Q: What are the starting sequences?

A: The target is a DUF6974 domain-containing protein from an unclassified Rhodobacter, possibly a single domain of it: MAATLINITTQRFASEADMQLRDLRFAKHSDTYLPRLKKAGLIKWTVVRVWNTETKTTYKHIFEYENAESFHNCAPIWKEMSEIVFAGIDVKISADRGIVAEEYIL

The binder is an antibody Fv, with heavy (HC) and light (LC) chains each numbered sequentially: VH: QVQLLESGGGLVQPGGSLRLSCAASGFDFDDYSMSWVRQAPGKGLEWVSGIDWDYYNPYYADSVKGRFTISRDNSKNTLYLQMNSLRAEDTAVYYCARGFPYGGLLNTFRYWGQGTLVTVSS VL: QSVLTQPPSASGTPGQRVTISCSGSSSKSEYVFLSWYQQLPGTAPKLLIYKGDKRASGVPDRFSGSKSGTSASLAISGLQSEDEADYYCSAWDLLKAIRVFGGGTKLTVL

Predicted complex (target, then binder):
Amino acid sequence: MAATLINITTQRFASEADMQLRDLRFAKHSDTYLPRLKKAGLIKWTVVRVWNTETKTTYKHIFEYENAESFHNCAPIWKEMSEIVFAGIDVKISADRGIVAEEYIL
Amino acid sequence: QVQLLESGGGLVQPGGSLRLSCAASGFDFDDYSMSWVRQAPGKGLEWVSGIDWDYYNPYYADSVKGRFTISRDNSKNTLYLQMNSLRAEDTAVYYCARGFPYGGLLNTFRYWGQGTLVTVSS
Amino acid sequence: QSVLTQPPSASGTPGQRVTISCSGSSSKSEYVFLSWYQQLPGTAPKLLIYKGDKRASGVPDRFSGSKSGTSASLAISGLQSEDEADYYCSAWDLLKAIRVFGGGTKLTVL
């Protein structure tokens, strides 16, 4: 199914250690949350480690949802997971949300 | 009990400013996106502005963009609307409204305040 | 401009079924999370229907909603005098990232 709504979340960690701790916690809990997110309508999750920043401690996450309802239904799952994964981690998070306007498959 | 209490309305001249507040109680304010909806006398409902629960992204109707600023203070359980460069057509009762938890601005409005009247008159 | 069009008025007698339409006019807008609100004179709006066809808690089952494409409908069966009010549809316009209300329908119970 093609995505209609994209969320791009930026996570700027204060340190490599905070980033590594996030990665370890996600790996520990992924089997619990990924199936629930899929059922709620998350199609694809891409994690980008940004290379052209001063500290290299930034992720950009690209979340592709079936539709706006899927985005809404995933929200409580994200909240539950984020409370476990980011506990005690020094990170600044922001998000950009939009609808797919054009797509070129080559 | 969910309660939303608007304040800060009043009479103001065109070009003037007002700041509206909405005091919230009876729920975890941090978990909800919030909106302002207005109703001019004898007219219908018009959505004015909203703010996300998780990263506080603001959204505005075209009629108020650049003049109004929405904000929230989660430590005080309060939603704000700063209204600048007011015009006669901004005259309305202003409601604050809350939807279901975690729903963002795609949410519906389950709870409404009583409204506060803003009159812009020369 | 995003527009949800409603008839300005509707009427019925007690016990009848009344429907109120709501239609989108923007050719490229995608309206989602359609909802219906009742507003009694001098009061704040009250949520009746959300997600097109789901009743809010405490709303009698004689109120029902439906949605098909860019059109939606609120139905009130077993009409009662207390149903005399203004009714608004609302949806989020995904393309413009705004919430839109219809112009409202004044329901008179004869």
């Amino acid at each position: 199914m093609a995505a209609t709504l994209i969320n791009i979340t930026t996570q700027r960690f204060a340190s490599e250690a905070d980033m590594q701790l996030r990665d370890l916690r996600f790996a520990k809990h992924s089997d619990t949350y990924l199936p629930r997110l899929k059922k709620a309508g998350l199609i694809k999750w891409t994690v980008v480690r940004v290379w052209n920043t001063e500290t290299k401690t930034t992720y950009k996450h690209i979340f592709e949802y079936e539709n706006a309802e899927s985005f809404h239904n995933c929200a409580p799952i994200w909240k539950e997971m984020s409370e476990i994964v980011f506990a005690g981690i020094d990170v600044k998070i922001s998000a950009d949300r939009g609808i797919v306007a054009e797509e070129y498959i080559l | 009990q969910v309660q939303l209490l608007e304040s800060g309305g009043g009479l103001v001249q065109p070009g003037g400013s007002l700041r509206l507040s909405c005091a919230a109680s009876g729920f975890d304010f941090d978990d909800y996106s919030m909106s302002w909806v207005r109703q001019a006398p004898g007219k219908g409902l018009e959505w004015v502005s909203g703010i996300d629960w998780d990263y506080y992204n603001p959204y505005y109707a075209d009629s108020v963009k650049g003049r109004f600023t929405i904000s929230r203070d989660n430590s005080k359980n309060t939603l704000y609307l700063q209204m600048n460069s007011l015009r006669a057509e901004d005259t309305a009762v202003y409601y604050c409204a809350r939807g279901f938890p975690y729903g963002g601005l795609l949410n519906t409005f389950r709870y409404w305040g009583q409204g506060t009247l803003v009159t812009v008159s020369s | 401009q995003s527009v949800l069009t409603q008839p300005p008025s509707a009427s019925g007698t007690p016990g009848q079924r009344v429907t109120i339409s709501c239609s989108g006019s923007s050719s490229k807008s995608e309206y989602v999370f359609l909802s219906w609100y009742q507003q009694l004179p001098g009061t704040a709006p009250k949520l009746l229907i959300y997600k097109g066809d789901k009743r809010a808690s405490g709303v009698p089952d004689r109120f029902s909603g439906s949605k098909s494409g860019t059109s939606a409908s609120l139905a009130i069966s077993g009409l009662q005098s207390e149903d005399e009010a203004d009714y608004y549809c609302s949806a989020w316009d995904l393309l413009k990232a705004i919430r839109v209300f219809g112009g409202g329908t004044k329901l008179t119970v004869l």

Q: Where is the site?

A: It covers the target's helical residues A68, E69, F71, H72, A75, P76 and K79, strand residues L5, I93, S94, A95, R97 and I99, and loop residue A101. All structures and outcomes here come from computation, not experiment.

Q: The first round replaces L with W at LC position 95, in CDR-L3. What happens?

A: The design is predicted to bind far better and becomes the incumbent. The starting antibody cannot be placed reliably, whereas now LC W95 rests against target I99 and A101. Its broad ring plausibly suits these nonpolar side chains.

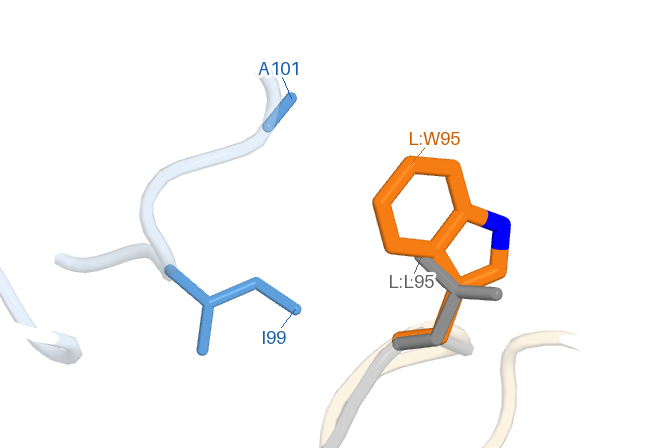
L to W at LC 95 near target I99 and A101, with the old side chain gray, the new orange and target residues blue. Here and below, any dashes link polar atoms that lie close in one sampled model; only those that persist from model to model count as bonds in the text.

Q: What about P to E at HC position 101 with G to H at HC 104, both in CDR-H3?

A: The modelled interaction gets stronger, and both are kept. Neither old residue holds a steady contact, nor does HC E101. HC H104, however, lies against target F71 and hydrogen-bonds to R97. That may explain the gain, though neither replacement is tested alone.

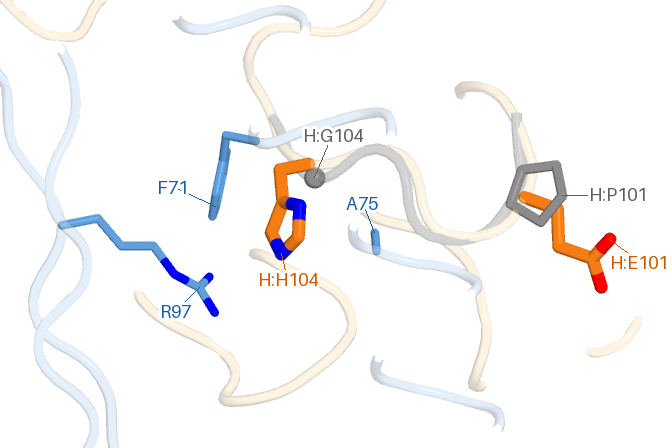
G to H at HC 104 and P to E at HC 101, with target F71, A75 and R97.

Q: Next come D to V at HC 31, Y to F at HC 102, F to Y at LC 33 and L to T at LC 94. The result?

A: This set ranks far lower and is dropped. HC V31 touches target K79 but cannot form aspartate's salt bridge. HC F102 keeps P76 and K79 and adds A75. LC Y33 retains A68 but loses E69 and H72, while the smaller LC T94 retains I99 but loses A68. Any of these losses could contribute.

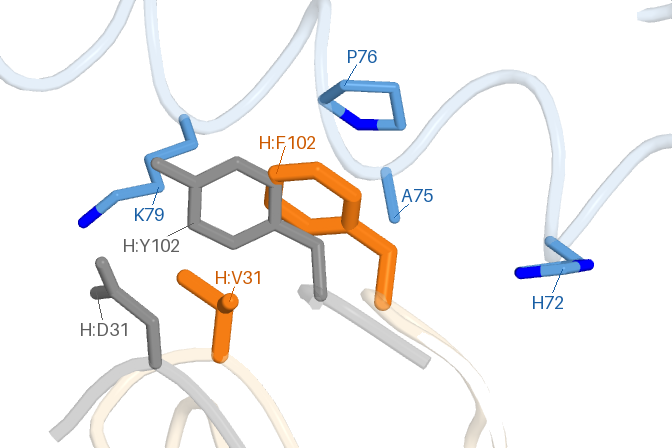
Y to F at HC 102 and D to V at HC 31, with target H72, A75, P76 and K79.

Q: And returning W to L at LC position 95?

A: That is predicted to impair binding, so tryptophan stays. Leucine still meets target I99 but no longer reaches A101. The antibody can now be placed even with leucine here, suggesting that the retained CDR-H3 replacements help.

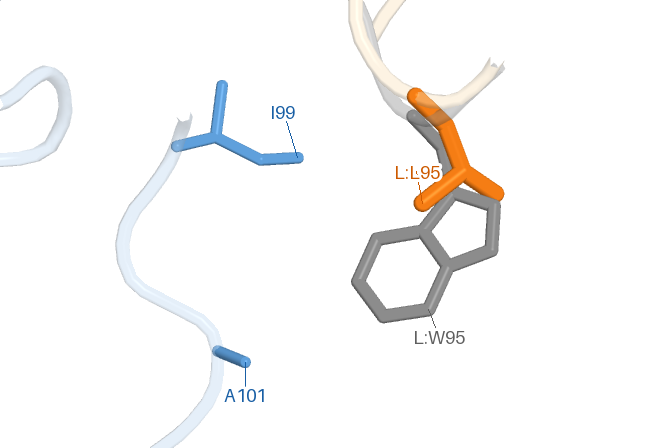
W to L at LC 95, with target I99 and A101.

Q: How does Y to R at HC 55, in CDR-H2, fare alongside F to S at LC 33, in CDR-L1?

A: The pair is far inferior by the score and is discarded. In the incumbent, HC Y55 covers target I93, S94 and A95, and LC F33 covers A68, E69 and H72. Afterwards no reliable arrangement emerges. Removing aromatic surface from both strand and helix is a plausible cause, but the effects cannot be separated.

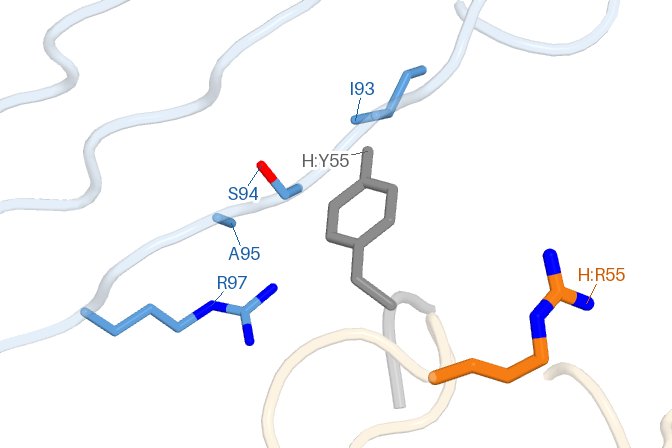
Y to R at HC 55, with target I93, S94, A95 and R97.

Q: What does Y to M at HC position 102 do?

A: It is predicted to improve binding and joins the incumbent. Methionine contacts target P76 and K79, just as tyrosine does, but its flexibility may let the neighbors settle differently. HC D31 now also lies against K79, HC W53 meets A75, and HC E101 hydrogen-bonds to H72. HC H104 loses its hydrogen bond to R97.

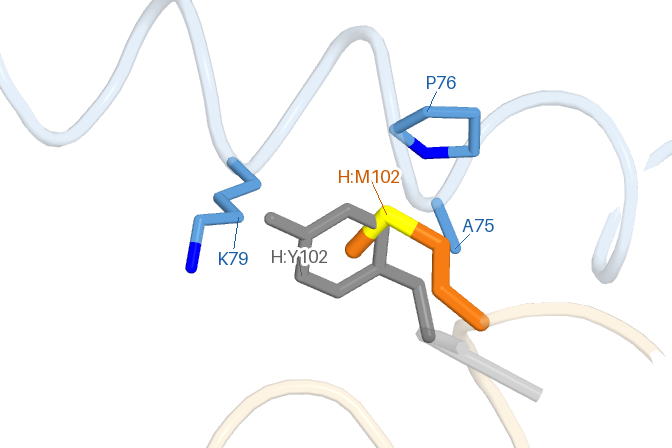
Y to M at HC 102, with target A75, P76 and K79.

Q: And G to Q next door, at HC position 103?

A: The modelled interaction gets weaker, so glycine remains. Glycine only grazes target H72 and A75, while glutamine presses against H72 and hydrogen-bonds to it. HC H104 gains a backbone hydrogen bond to H72 too. However, the contacts that HC D31, W53 and E101 gained in the previous round vanish, so the added bulk may disturb the loop's fit.

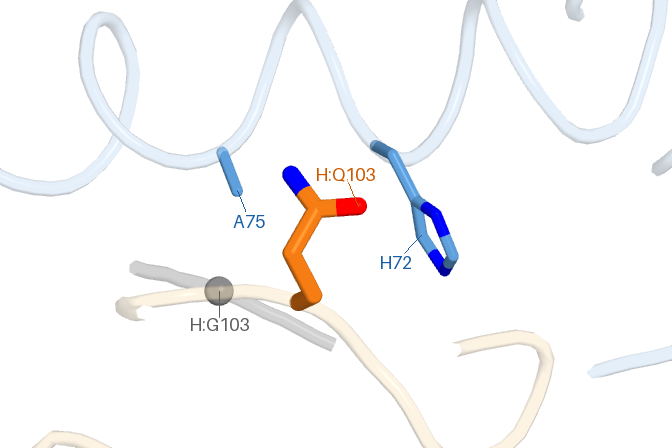
G to Q at HC 103, with target H72 and A75.

Q: What follows from W to E at LC position 95?

A: The design ranks about the same, and the incumbent stands. Glutamate gives up tryptophan's contact with target A101 and only brushes I99. The contacts do not explain why this is tolerated when leucine, in an earlier incumbent, is not.

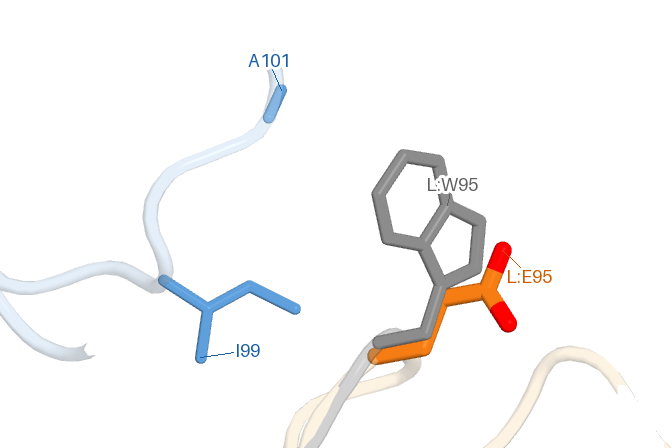
W to E at LC 95, with target I99 and A101.

Q: Take D to S at HC 54, Y to F at HC 55, N to D at HC 107 and L to Q at LC 94. Where does that lead?

A: The design is predicted to bind far worse and is set aside. HC S54 lacks aspartate's salt bridge to target R97. HC F55 keeps tyrosine's strand contacts, but nearby HC N57 loses its hydrogen bond to the A95 backbone. LC Q94 holds I99 and loses A68. HC D107 turns a glancing touch on H72 into close contact and a hydrogen bond, apparently too little to compensate.

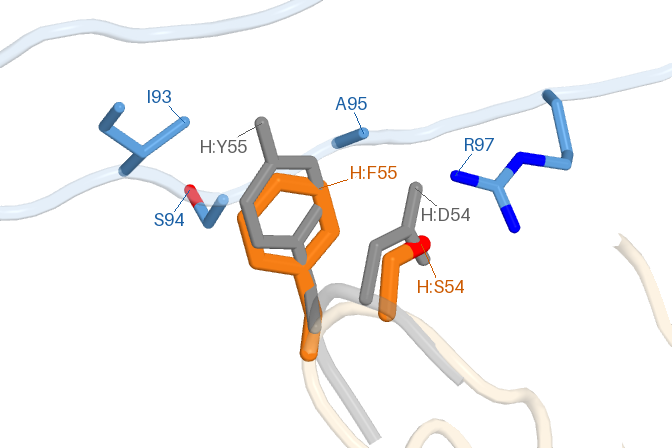
Y to F at HC 55 and D to S at HC 54, with target I93, S94, A95 and R97.

Q: What about D to S at HC 31, D to R at HC 54, N to A at HC 107 and V to N at LC 32?

A: The modelled interaction gets much weaker, and none is kept. The complex can no longer be placed reliably. HC N107 and LC V32 make only faint contacts in the incumbent, with target H72 and A68 respectively, but the aspartates form salt bridges to K79 and R97. Removing those charges and putting arginine near R97 are likely, though unproven, causes.

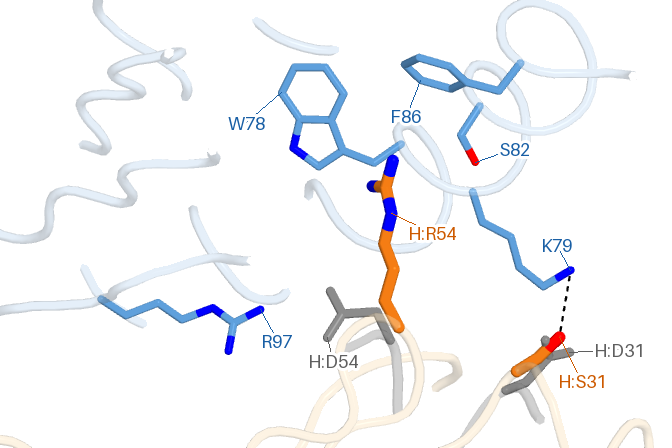
D to S at HC 31 and D to R at HC 54, with target W78, K79, S82, F86 and R97.

Q: Within HC, how do D to N at 52, D to E at 54, M to Y at 102 and L to M at 106 perform together?

A: They rank far lower, leaving the incumbent in place. Neutral HC N52 loses the salt bridge to target R97, although HC E54 preserves its own. HC Y102 still meets P76 and K79, and HC M106 keeps F71 but loses A68. HC D31 and W53 lose their packing on K79 and A75, and HC N57 its bond to A95. Charge loss and undoing the methionine at 102 may both matter.

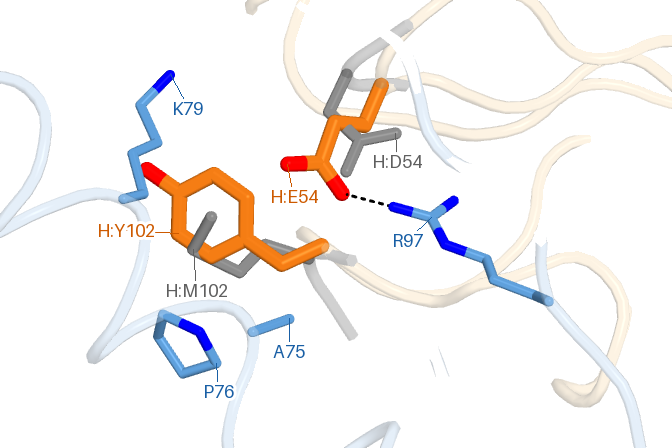
M to Y at HC 102 and D to E at HC 54, with target A75, P76, K79 and R97.

Q: And M to V at HC position 102?

A: Valine is inferior by the score, so methionine stays. It merely skims target H72, A75, P76 and K79, whereas methionine sits firmly against the last two. Since tyrosine also trails methionine, this spot seems to favor both reach and flexibility.

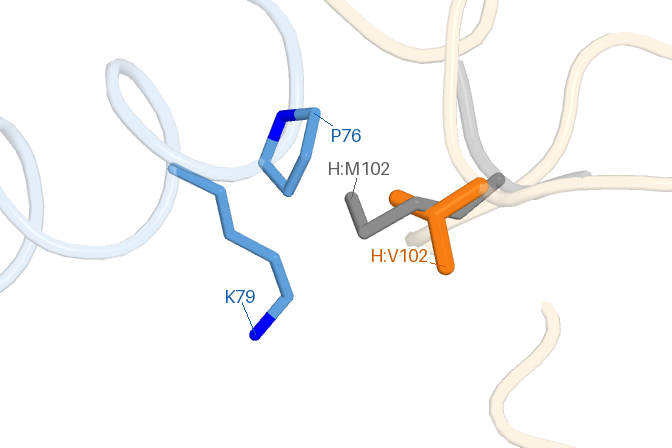
M to V at HC 102, with target P76 and K79.

Q: What does W to I at LC position 95 give?

A: Predicted binding is essentially unchanged, and tryptophan is retained. Isoleucine hardly reaches target I99 and misses A101, and HC L106 loses A68. As with glutamate, the result suggests that this incumbent depends little on the tryptophan's contacts.

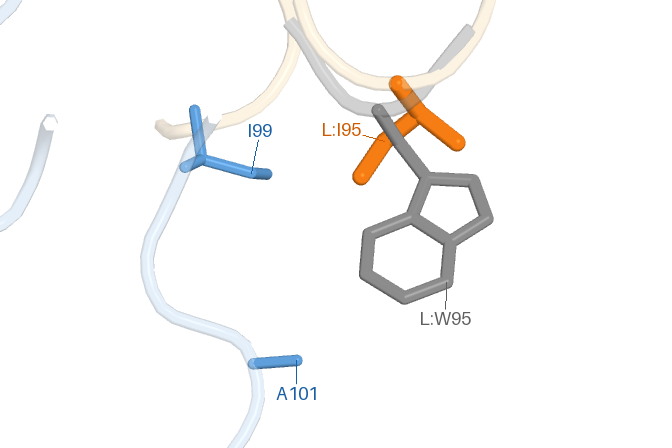
W to I at LC 95, with target I99 and A101.

Q: Consider L to I at HC 105, F to L at HC 109, E to N at LC 30 and Y to L at LC 31. What happens?

A: The design is superior by the score and becomes the incumbent. None of these positions contacts the target steadily, before or after, but HC L106 gains contact with H72. An indirect effect on loop shape is possible, with no single replacement identifiable as the cause.

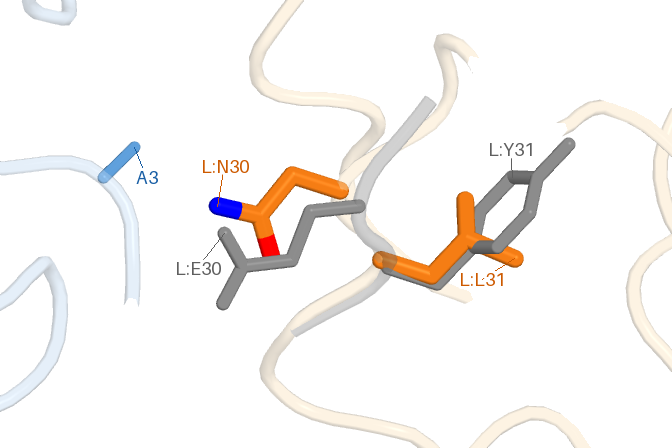
E to N at LC 30 and Y to L at LC 31, with target A3.

Q: And G to A at HC position 99, in CDR-H3?

A: It ranks about level and is not adopted. Neither residue has a lasting target contact, so the added methyl group seems to matter little.

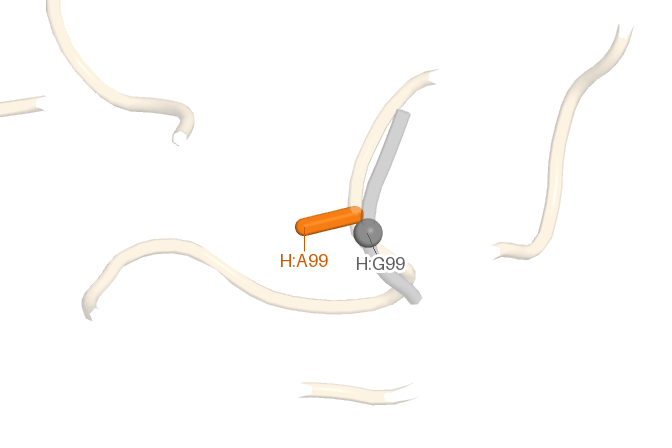
G to A at HC 99, with no target residue close enough to be drawn.

Q: Which design is best overall?

A: The incumbent from round 14, which has a confidently modelled interface and is predicted to bind far better than the start. It carries HC E101, M102, H104, I105 and L109, and LC N30, L31 and W95: VH: QVQLLESGGGLVQPGGSLRLSCAASGFDFDDYSMSWVRQAPGKGLEWVSGIDWDYYNPYYADSVKGRFTISRDNSKNTLYLQMNSLRAEDTAVYYCARGFEMGHILNTLRYWGQGTLVTVSS VL: QSVLTQPPSASGTPGQRVTISCSGSSSKSNLVFLSWYQQLPGTAPKLLIYKGDKRASGVPDRFSGSKSGTSASLAISGLQSEDEADYYCSAWDLWKAIRVFGGGTKLTVL

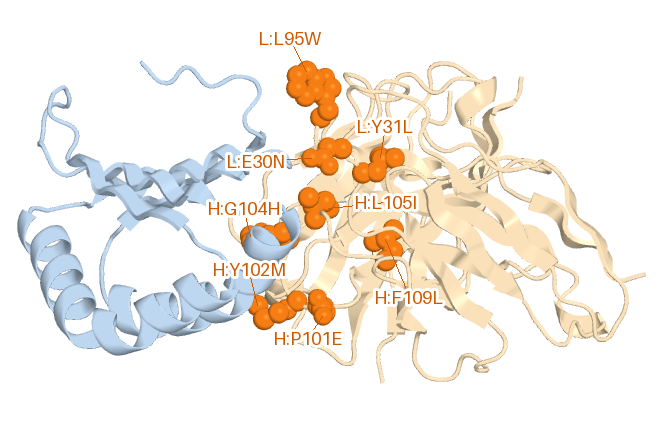
The final complex, with the target pale blue, the binder pale orange and side chains that differ from the start as orange spheres.

Q: What does this target want from a binder?

A: The predictions favor acidic side chains facing its basic ones: HC D31 at K79, and HC D52 and D54 at R97. They also favor aromatic cover, from HC Y55 on the I93 to A95 strand and LC F33 on A68, E69 and H72, with LC L94 spanning A68 and I99. These preferences are inferred from grouped replacements.

Along the target helix, HC H104 and L106 meet F71, and HC E101 hydrogen-bonds to H72. Single replacements support a long, flexible methionine at HC 102 against P76 and K79, and glycine over glutamine at HC 103. At LC 95, tryptophan outranks leucine, though glutamate and isoleucine later match it.

The predictions argue against neutralizing or reversing the acidic charges, stripping the aromatic rings from HC 55 and LC 33, and adding a hydrogen bond at the cost of the neighbors' fit.